Client: The target is the damage-inducible protein DinB from Vibrio: MDVASNFKIIARYNQRMNLQLLSTCRSLSPAQLNRDTRSYFSSIFDMWNHMIVADRLMLQRLADNHIIITEKSLQSLELDEVNWPETDLDNLVGIRESIDHLIVDFSHCLTPEDCQKSLTYVTENAVTVTFTVNEFLLHWGNHQTHHRGQLTCVLSQFGLDYGVTDLPLIVPEAQG

The starting design is a 64-residue minibinder: MLTVEELKREARELFSGSPDGTREMQRFLRQELREVDAADPDSSAPATREYKVAIGKMLFDFGH

Structure prediction before any mutation:
């Protein structure tokens, strides 16, 4: 299975898990969502907003390198930095859904040839880096899963059942 | 609360100022996030939102 096919699965897993975990978060009050959980990020809202910032930044890097994503598609998210971070759960759900839909659409357009291309960007500390799209996508999917893992740990500490997380159960169509 | 330009400058100086600069910068950014959360828990001011975005981008590029 090639990297483009793998990322289609990761994109769908990301979308479905985000929806499932946000649904679980609806059992928490605004005070609980803002509470310092003493994890790497302070609150559940901070965890969600960090994942949104990272995903939006990765999409921008794809657009800057002309890899499927366009500036017009980013504008359709109706996100700008002034309106983030979000502290209203319904608004955050809407933002997360819009981003995840774009990631899934990107994954459907992605080809093995695209994955062999290079992309270059300047980091926030002014260092220029170059990766293959292959490496970039692996980092991106791993980052999403890592931070959802931190979130599920916190949700279980609140006593919440966030459901199944196994990839074959979340994306059963990925099984050959 | 610093300005976004001051925040970025301080973070970059910490990063390049020691062999353990990544951890120093991450510690600084995480503390700033906690302070902003305490000062504006609803993130109601546009300046607060811009500040948190800057923190998030830097943390992502530096290992989180």
């Amino acid at each position: 299975m090639d990297v483009a096919s793998n990322f289609k699965i990761i994109a769908r897993y990301n979308q479905r898990m985000n929806l499932q975990l946000l649904s679980t978060c609806r059992s928490l009050s605004p005070a609980q969502l803002n509470r310092d959980t003493r994890s790497y990020f302070s609150s559940i809202f901070d965890m969600w907003n960090h994942m949104i910032v990272a995903d939006r930044l990765m999409l921008q890097r794809l657009a800057d390198n002309h890899i499927i994503i366009t500036e017009k598609s980013l504008q359709s998210l109706e996100l700008d930095e002034v309106n983030w971070p979000e502290t209203d759960l319904d608004n955050l759900v809407g933002i997360r859904e819009s981003i995840d839909h774009l990631i899934v659409d990107f994954s459907h357009c992605l080809t093995p040839e695209d994955c062999q291309k290079s992309l270059t960007y300047v980091t926030e500390n002014a260092v220029t880096v170059t990766f293959t799209v292959n490496e970039f996508l692996l980092h991106w999917g791993n980052h999403q899963t890592h931070h959802r893992g931190q979130l599920t740990c916190v949700l279980s500490q609140f006593g919440l059942d966030y459901g199944v997380t196994d990839l074959p159960l979340i994306v059963p169509e990925a099984q050959g | 609360m610093l300005t976004v330009e001051e925040l970025k400058r301080e973070a970059r100086e910490l990063f390049s100022g020691s062999p353990d600069g990544t951890r120093e910068m991450q510690r600084f950014l995480r503390q700033e996030l906690r302070e902003v959360d305490a000062a504006d828990p609803d993130s109601s001011a546009p300046a607060t939102r811009e500040y948190k975005v800057a923190i998030g981008k830097m943390l992502f590029d530096f290992g989180h």

Where do they meet?

Consultant: The binder's third helix lies across the target's Val53, Ala54, Leu57 and Met58, near His50, His139 and His143. Its second helix meets Tyr40 and Asp46, while its first reaches the loop carrying Glu124 and Asn125. All structures and binding effects here are computed predictions, not laboratory measurements.

Client: What does the first step, Phe15Gln/Arg49Glu/Met58His/Asp61Tyr, do?

Consultant: It is strongly disfavored by the calculation. Binder Phe15, Arg49 and Met58 originally rest against the target's Asn125, Trp84 and Glu124, respectively, and Asp61 forms a salt bridge with target Arg61. The variant has no reliable placement, so no single change can be blamed.

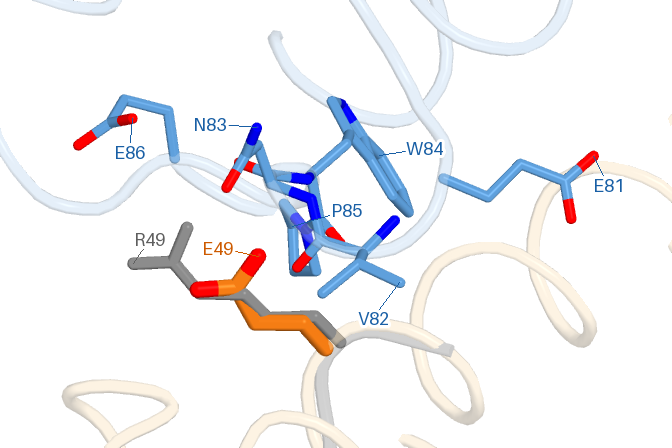
Arg49Glu near target Glu81 and Trp84, with the variant overlaid on the earlier pose, the old side chain gray, the new one orange and target residues blue. In every panel, a dashed line is a polar contact in that particular model; the description keeps to bonds found in a majority of the models.

Client: And Asp61Glu by itself?

Consultant: That is expected to reduce affinity. Besides its salt bridge, binder Asp61 hydrogen-bonds to the backbone of target Glu124. Glutamate keeps the charge but is longer, which may fit poorly in this design, though its pose is too uncertain to tell.

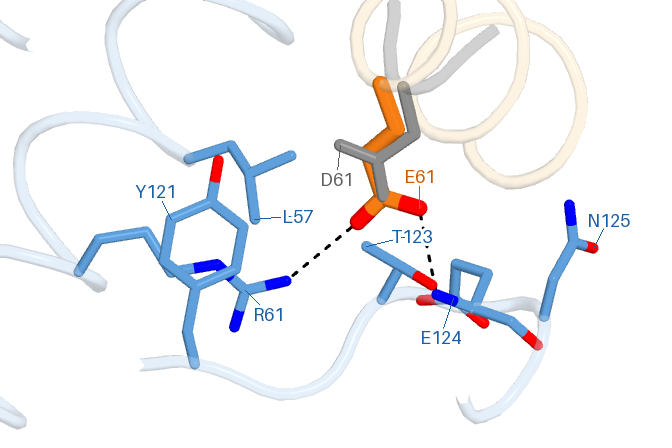
Asp61Glu with target Arg61, Thr123 and Glu124.

Client: What about Glu50Asp, also in the third helix?

Consultant: It is inferior by the score. Binder Glu50 only grazes target Glu81, and the variant cannot be placed dependably, so the contacts offer no explanation.

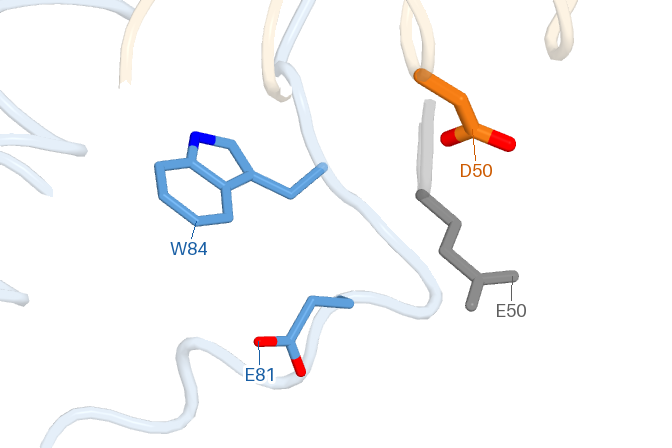
Glu50Asp with target Glu81 and Trp84.

Client: How does Gly56His fare?

Consultant: It is expected to enhance affinity and becomes the working design. Glycine, in the third helix, hardly reaches the target's His50 and Val53. Histidine sits against both, adds Phe41 and hydrogen-bonds to His50. The ring probably fills vacant space while supplying a polar partner, outweighing a lost contact between binder His64 and target His147.

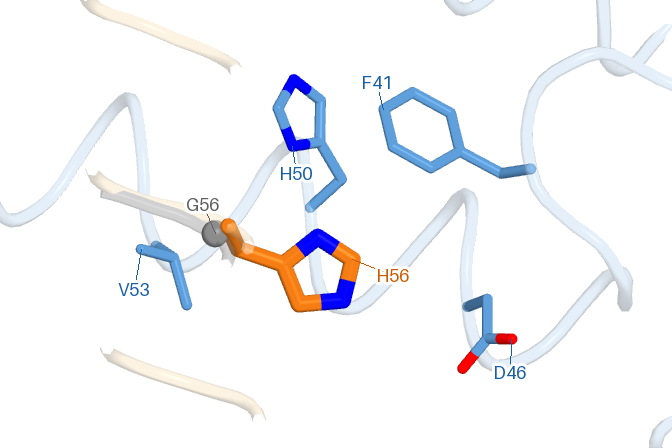
Gly56His with target Phe41, Asp46, His50 and Val53.

Client: And Phe15Met, in the first helix?

Consultant: The score is essentially unchanged, so Phe15 stays. Methionine meets target Asn125 more closely than phenylalanine now does, but binder Lys52 loses its salt bridge to target Asp46. The effects may cancel.

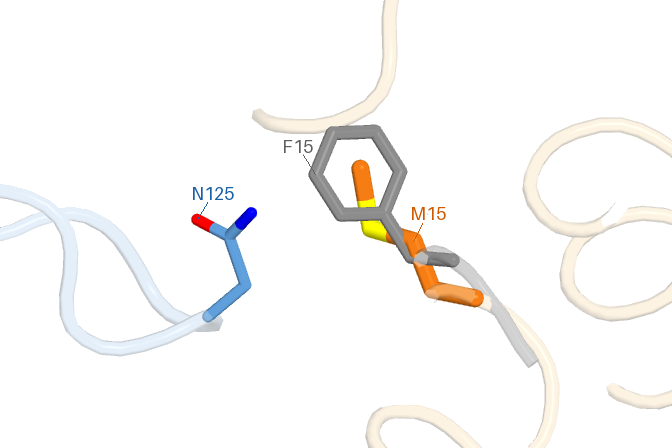
Phe15Met with target Asn125.

Client: What happens with Phe60Val?

Consultant: The calculation disfavors it. From the third helix, binder Phe60 touches the target's Ala54, Leu57, Met58, His139 and His143. Valine retains only Ala54 and Leu57. It is still hydrophobic, but apparently too short to fill this pocket.

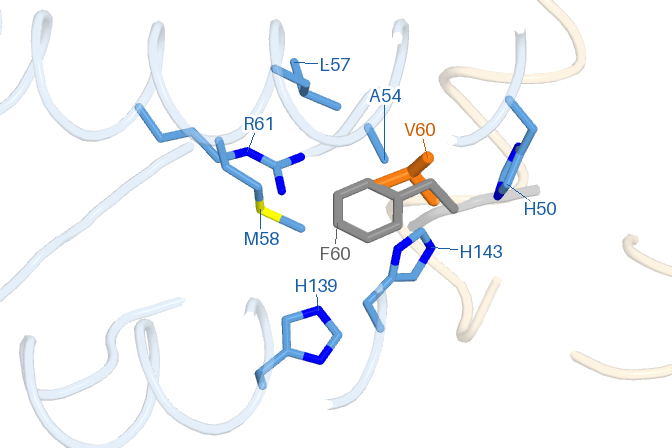
Phe60Val with target Ala54, Leu57, Met58, His139 and His143.

Client: How about Glu50Arg/Lys57Ala?

Consultant: The pair is superior by the score and joins the working design. Binder Arg50 reaches target Glu81, where glutamate had no lasting contact. Ala57 gives up the lysine's contacts with target Val53 and Leu57 but keeps Glu124, and the binder's Val53 now meets the target's Val53. Replacing an acid near Glu81 could help, as could closer seating of the helix, but the changes are not tested separately.

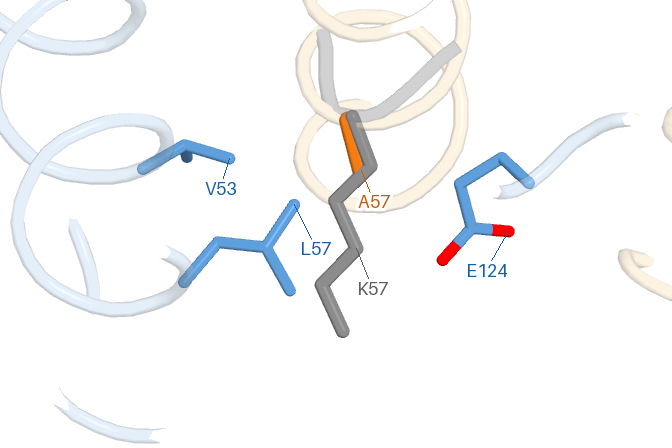
Lys57Ala with target Val53, Leu57 and Glu124.

Client: And Asp37Asn, in the second helix?

Consultant: The calculation favors it, and it is carried forward. Binder Asp37 puts a negative charge close to target Asp46. Asparagine is similar in size but neutral, and hydrogen-bonds to that aspartate, so a likely repulsion becomes an attraction. Binder Arg49 also gains contact with target Trp84 and Pro85.

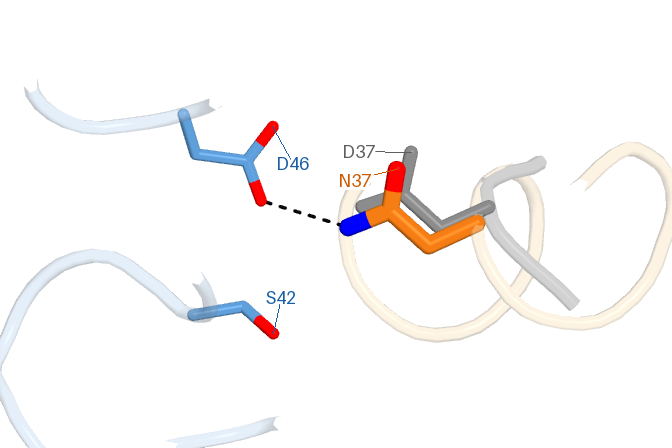
Asp37Asn with target Ser42 and Asp46.

Client: What comes of Arg12Lys/Phe15Met/Leu33Met/Ala57Asp?

Consultant: This set is expected to reduce affinity sharply. Binder Lys12 preserves the arginine's hydrogen bond to the backbone of target Glu124, and Met15 settles against Asn125. However, Met33 largely loses the leucine's contact with target Asp46, and Asp57 brings a negative charge beside Glu124. Repulsion is a plausible cause, though the group leaves that unproven.

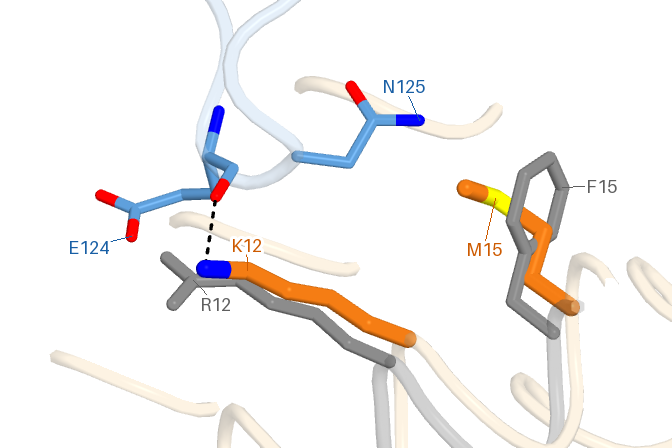
Arg12Lys and Phe15Met with target Glu124 and Asn125.

Client: And Arg12Leu/Gln26His/Pro46Arg/Asp61Glu?

Consultant: This combination is superior by the score and becomes the working design. Binder Leu12 trades a backbone hydrogen bond for contact with target Glu124 and Asn125. His26 loses the glutamine's hydrogen bond to target Tyr40, and Arg46, like the proline, only brushes Glu81. Glu61 keeps its hydrogen bond to the Glu124 backbone but lacks the salt bridge to target Arg61. Elsewhere, binder Lys8 reaches Glu124, and Lys52 bridges to target Asp46.

No one change can take the credit. Asp61Glu was disfavored alone, so either its surroundings now suit it or the others compensate.

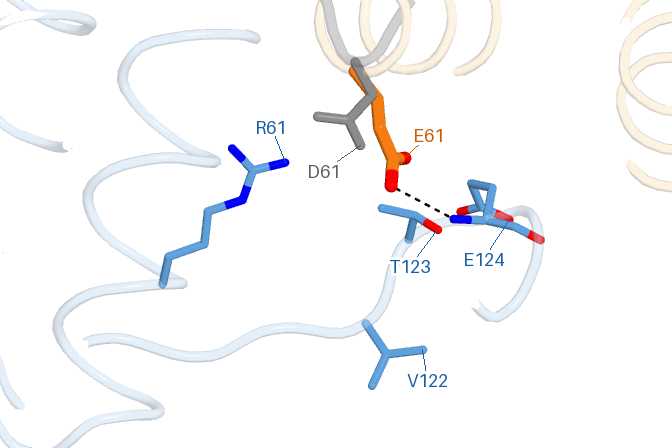
Asp61Glu with target Arg61, Thr123 and Glu124.

Client: What does Phe15Leu do?

Consultant: It makes no clear difference to the score and is not adopted. Both side chains just skim target Asn125, suggesting a peripheral position. Binder Glu61 gains a salt bridge to target Arg61, without evident benefit.

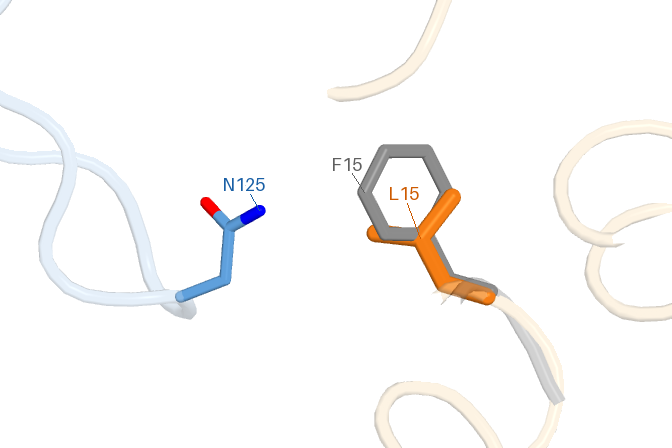
Phe15Leu with target Asn125.

Client: How does Leu33Ile/Asn37His/Arg46Gln/Phe62Lys compare?

Consultant: It is far inferior by the score. In the working design, Leu33 lies against the target's Phe41 and Asp46, Asn37 hydrogen-bonds to Asp46, Arg46 grazes Glu81, and Phe62 covers Asn125. Several contacts are at stake together, and with no trustworthy pose, the cause remains unresolved.

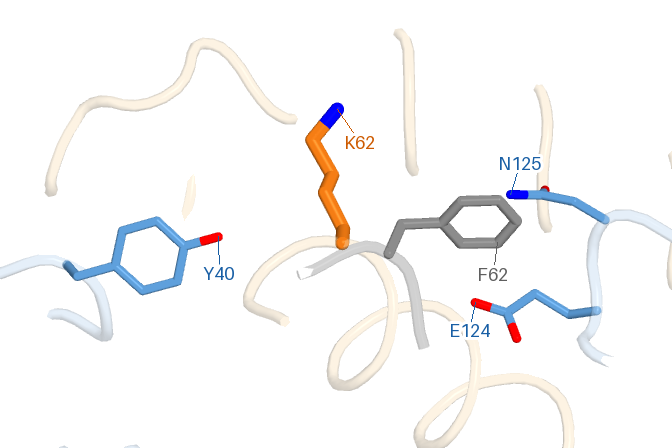
Phe62Lys with target Tyr40, Glu124 and Asn125.

Client: And Leu33Tyr/Leu59Lys?

Consultant: The calculation strongly disfavors the pair. Both binder leucines contact target Phe41, from the second and third helices. Tyrosine may be too bulky, and lysine brings a charge to a hydrophobic contact, but the variant's placement is too doubtful to confirm either idea.

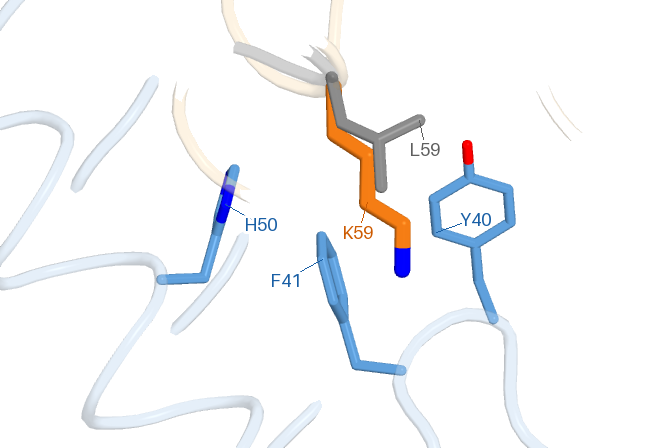
Leu59Lys with target Tyr40, Phe41 and His50.

Client: What about Arg50Leu/Leu59Met?

Consultant: The score stays about level, and the working design stands. Binder Met59 maintains the leucine's contact with target Phe41, although His56 loses its own. Leu50 gives up what is now only a faint contact with target Glu81. Position 59 seems to accept another hydrophobic side chain, and Arg50 appears dispensable.

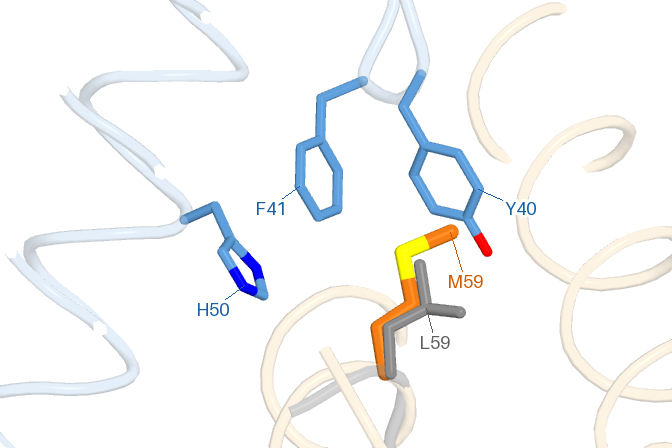
Leu59Met with target Tyr40, Phe41 and His50.

Client: What follows from Phe60Gly?

Consultant: It is expected to reduce affinity greatly. Glycine vacates the phenylalanine's pocket and scarcely reaches the target's His50 and His143, while binder Lys8, Leu12 and Met58 lose contact with Glu124. Together with the valine result, this suggests that the large ring anchors the interface. Glycine may also destabilize the helix.

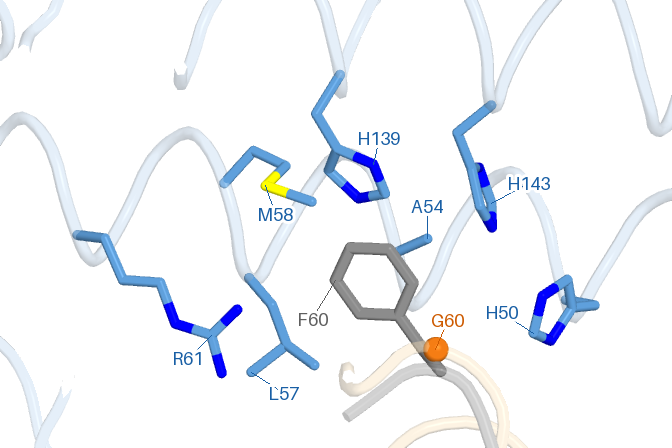
Phe60Gly with target His50, Ala54, Leu57, Met58, His139 and His143.

Client: And His56Val?

Consultant: By the score, it is much inferior. Valine still touches the target's His50 and Val53 but misses Phe41 and Asp46, and it hydrogen-bonds to His50 only through its backbone. Since histidine also outperforms glycine, this position probably needs its reach and polar ring.

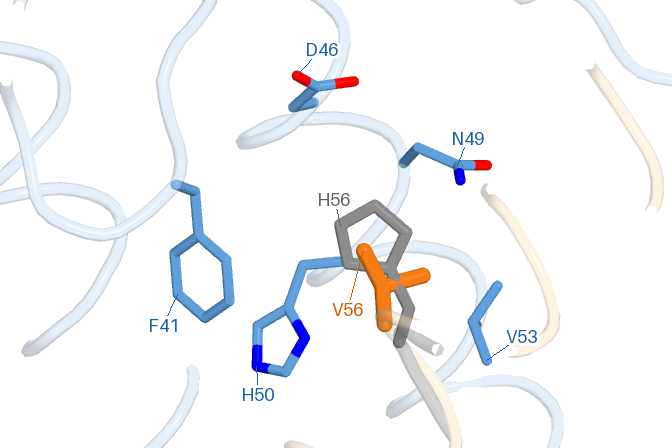
His56Val with target Phe41, Asp46, His50 and Val53.

Client: How does Phe62Asn turn out?

Consultant: It is heavily disfavored by the calculation. Binder Phe62 rests on target Asn125, whereas asparagine finds no stable partner. The binder shifts, losing Leu12's contact with target Glu124, Lys52's bridge to Asp46 and Phe60's contact with His139. The ring may therefore help hold the whole binder in position.

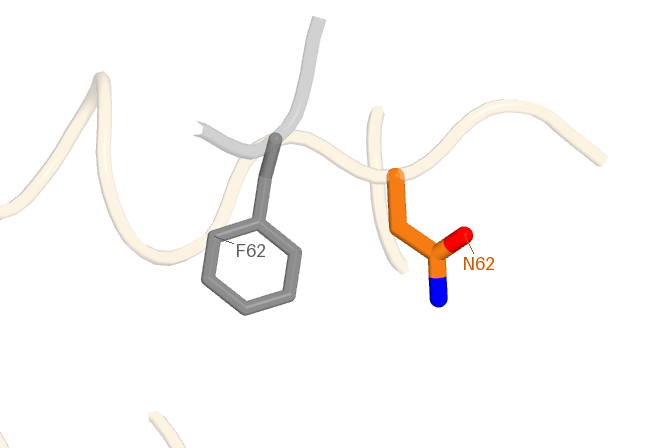
Phe62Asn, with the old binder overlaid on the new pose and no target residue near enough to be drawn.

Client: Which design is best overall?

Consultant: The one carrying Arg12Leu/Gln26His/Asp37Asn/Pro46Arg/Glu50Arg/Gly56His/Lys57Ala/Asp61Glu. It is far superior to the start by the score, and its interface is predicted with confidence.

Its sequence is: MLTVEELKREALELFSGSPDGTREMHRFLRQELREVNAADPDSSARATRRYKVAIHAMLFEFGH

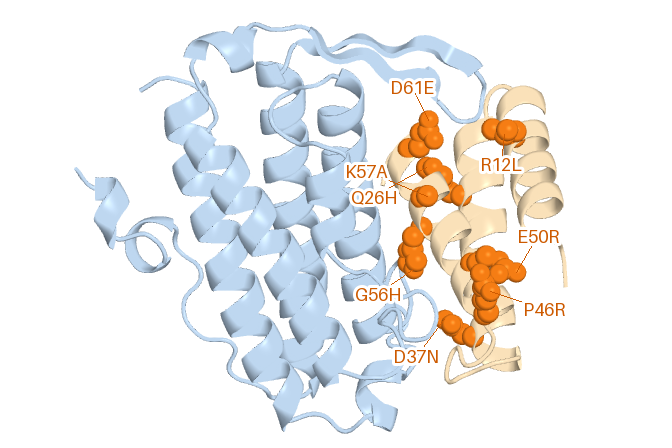
The whole final complex, with the target pale blue, the binder pale orange and side chains that differ from the start as orange spheres.

Client: So what does this target want from a binder?

Consultant: The predictions favor a third helix with a large hydrophobic ring at position 60, filling the pocket between the target's Leu57 and His143. They also favor histidine at 56, hydrogen-bonded to target His50, and phenylalanine at 62, against Asn125. Smaller replacements are disfavored at all three positions.

Beside target Asp46, they favor neutral asparagine over aspartate at binder position 37. Hydrophobic residues at 33 and 59 appear to suit target Phe41, and leucine at 12 and alanine at 57 belong to favored sets, though that evidence comes from grouped changes. Position 15 tolerates methionine or leucine, and 50 seems to tolerate leucine.

The predictions argue against negative charge next to target Asp46. More tentatively, they caution against an acid at binder position 57, near target Glu124, and against tyrosine at 33 or lysine at 59, beside Phe41.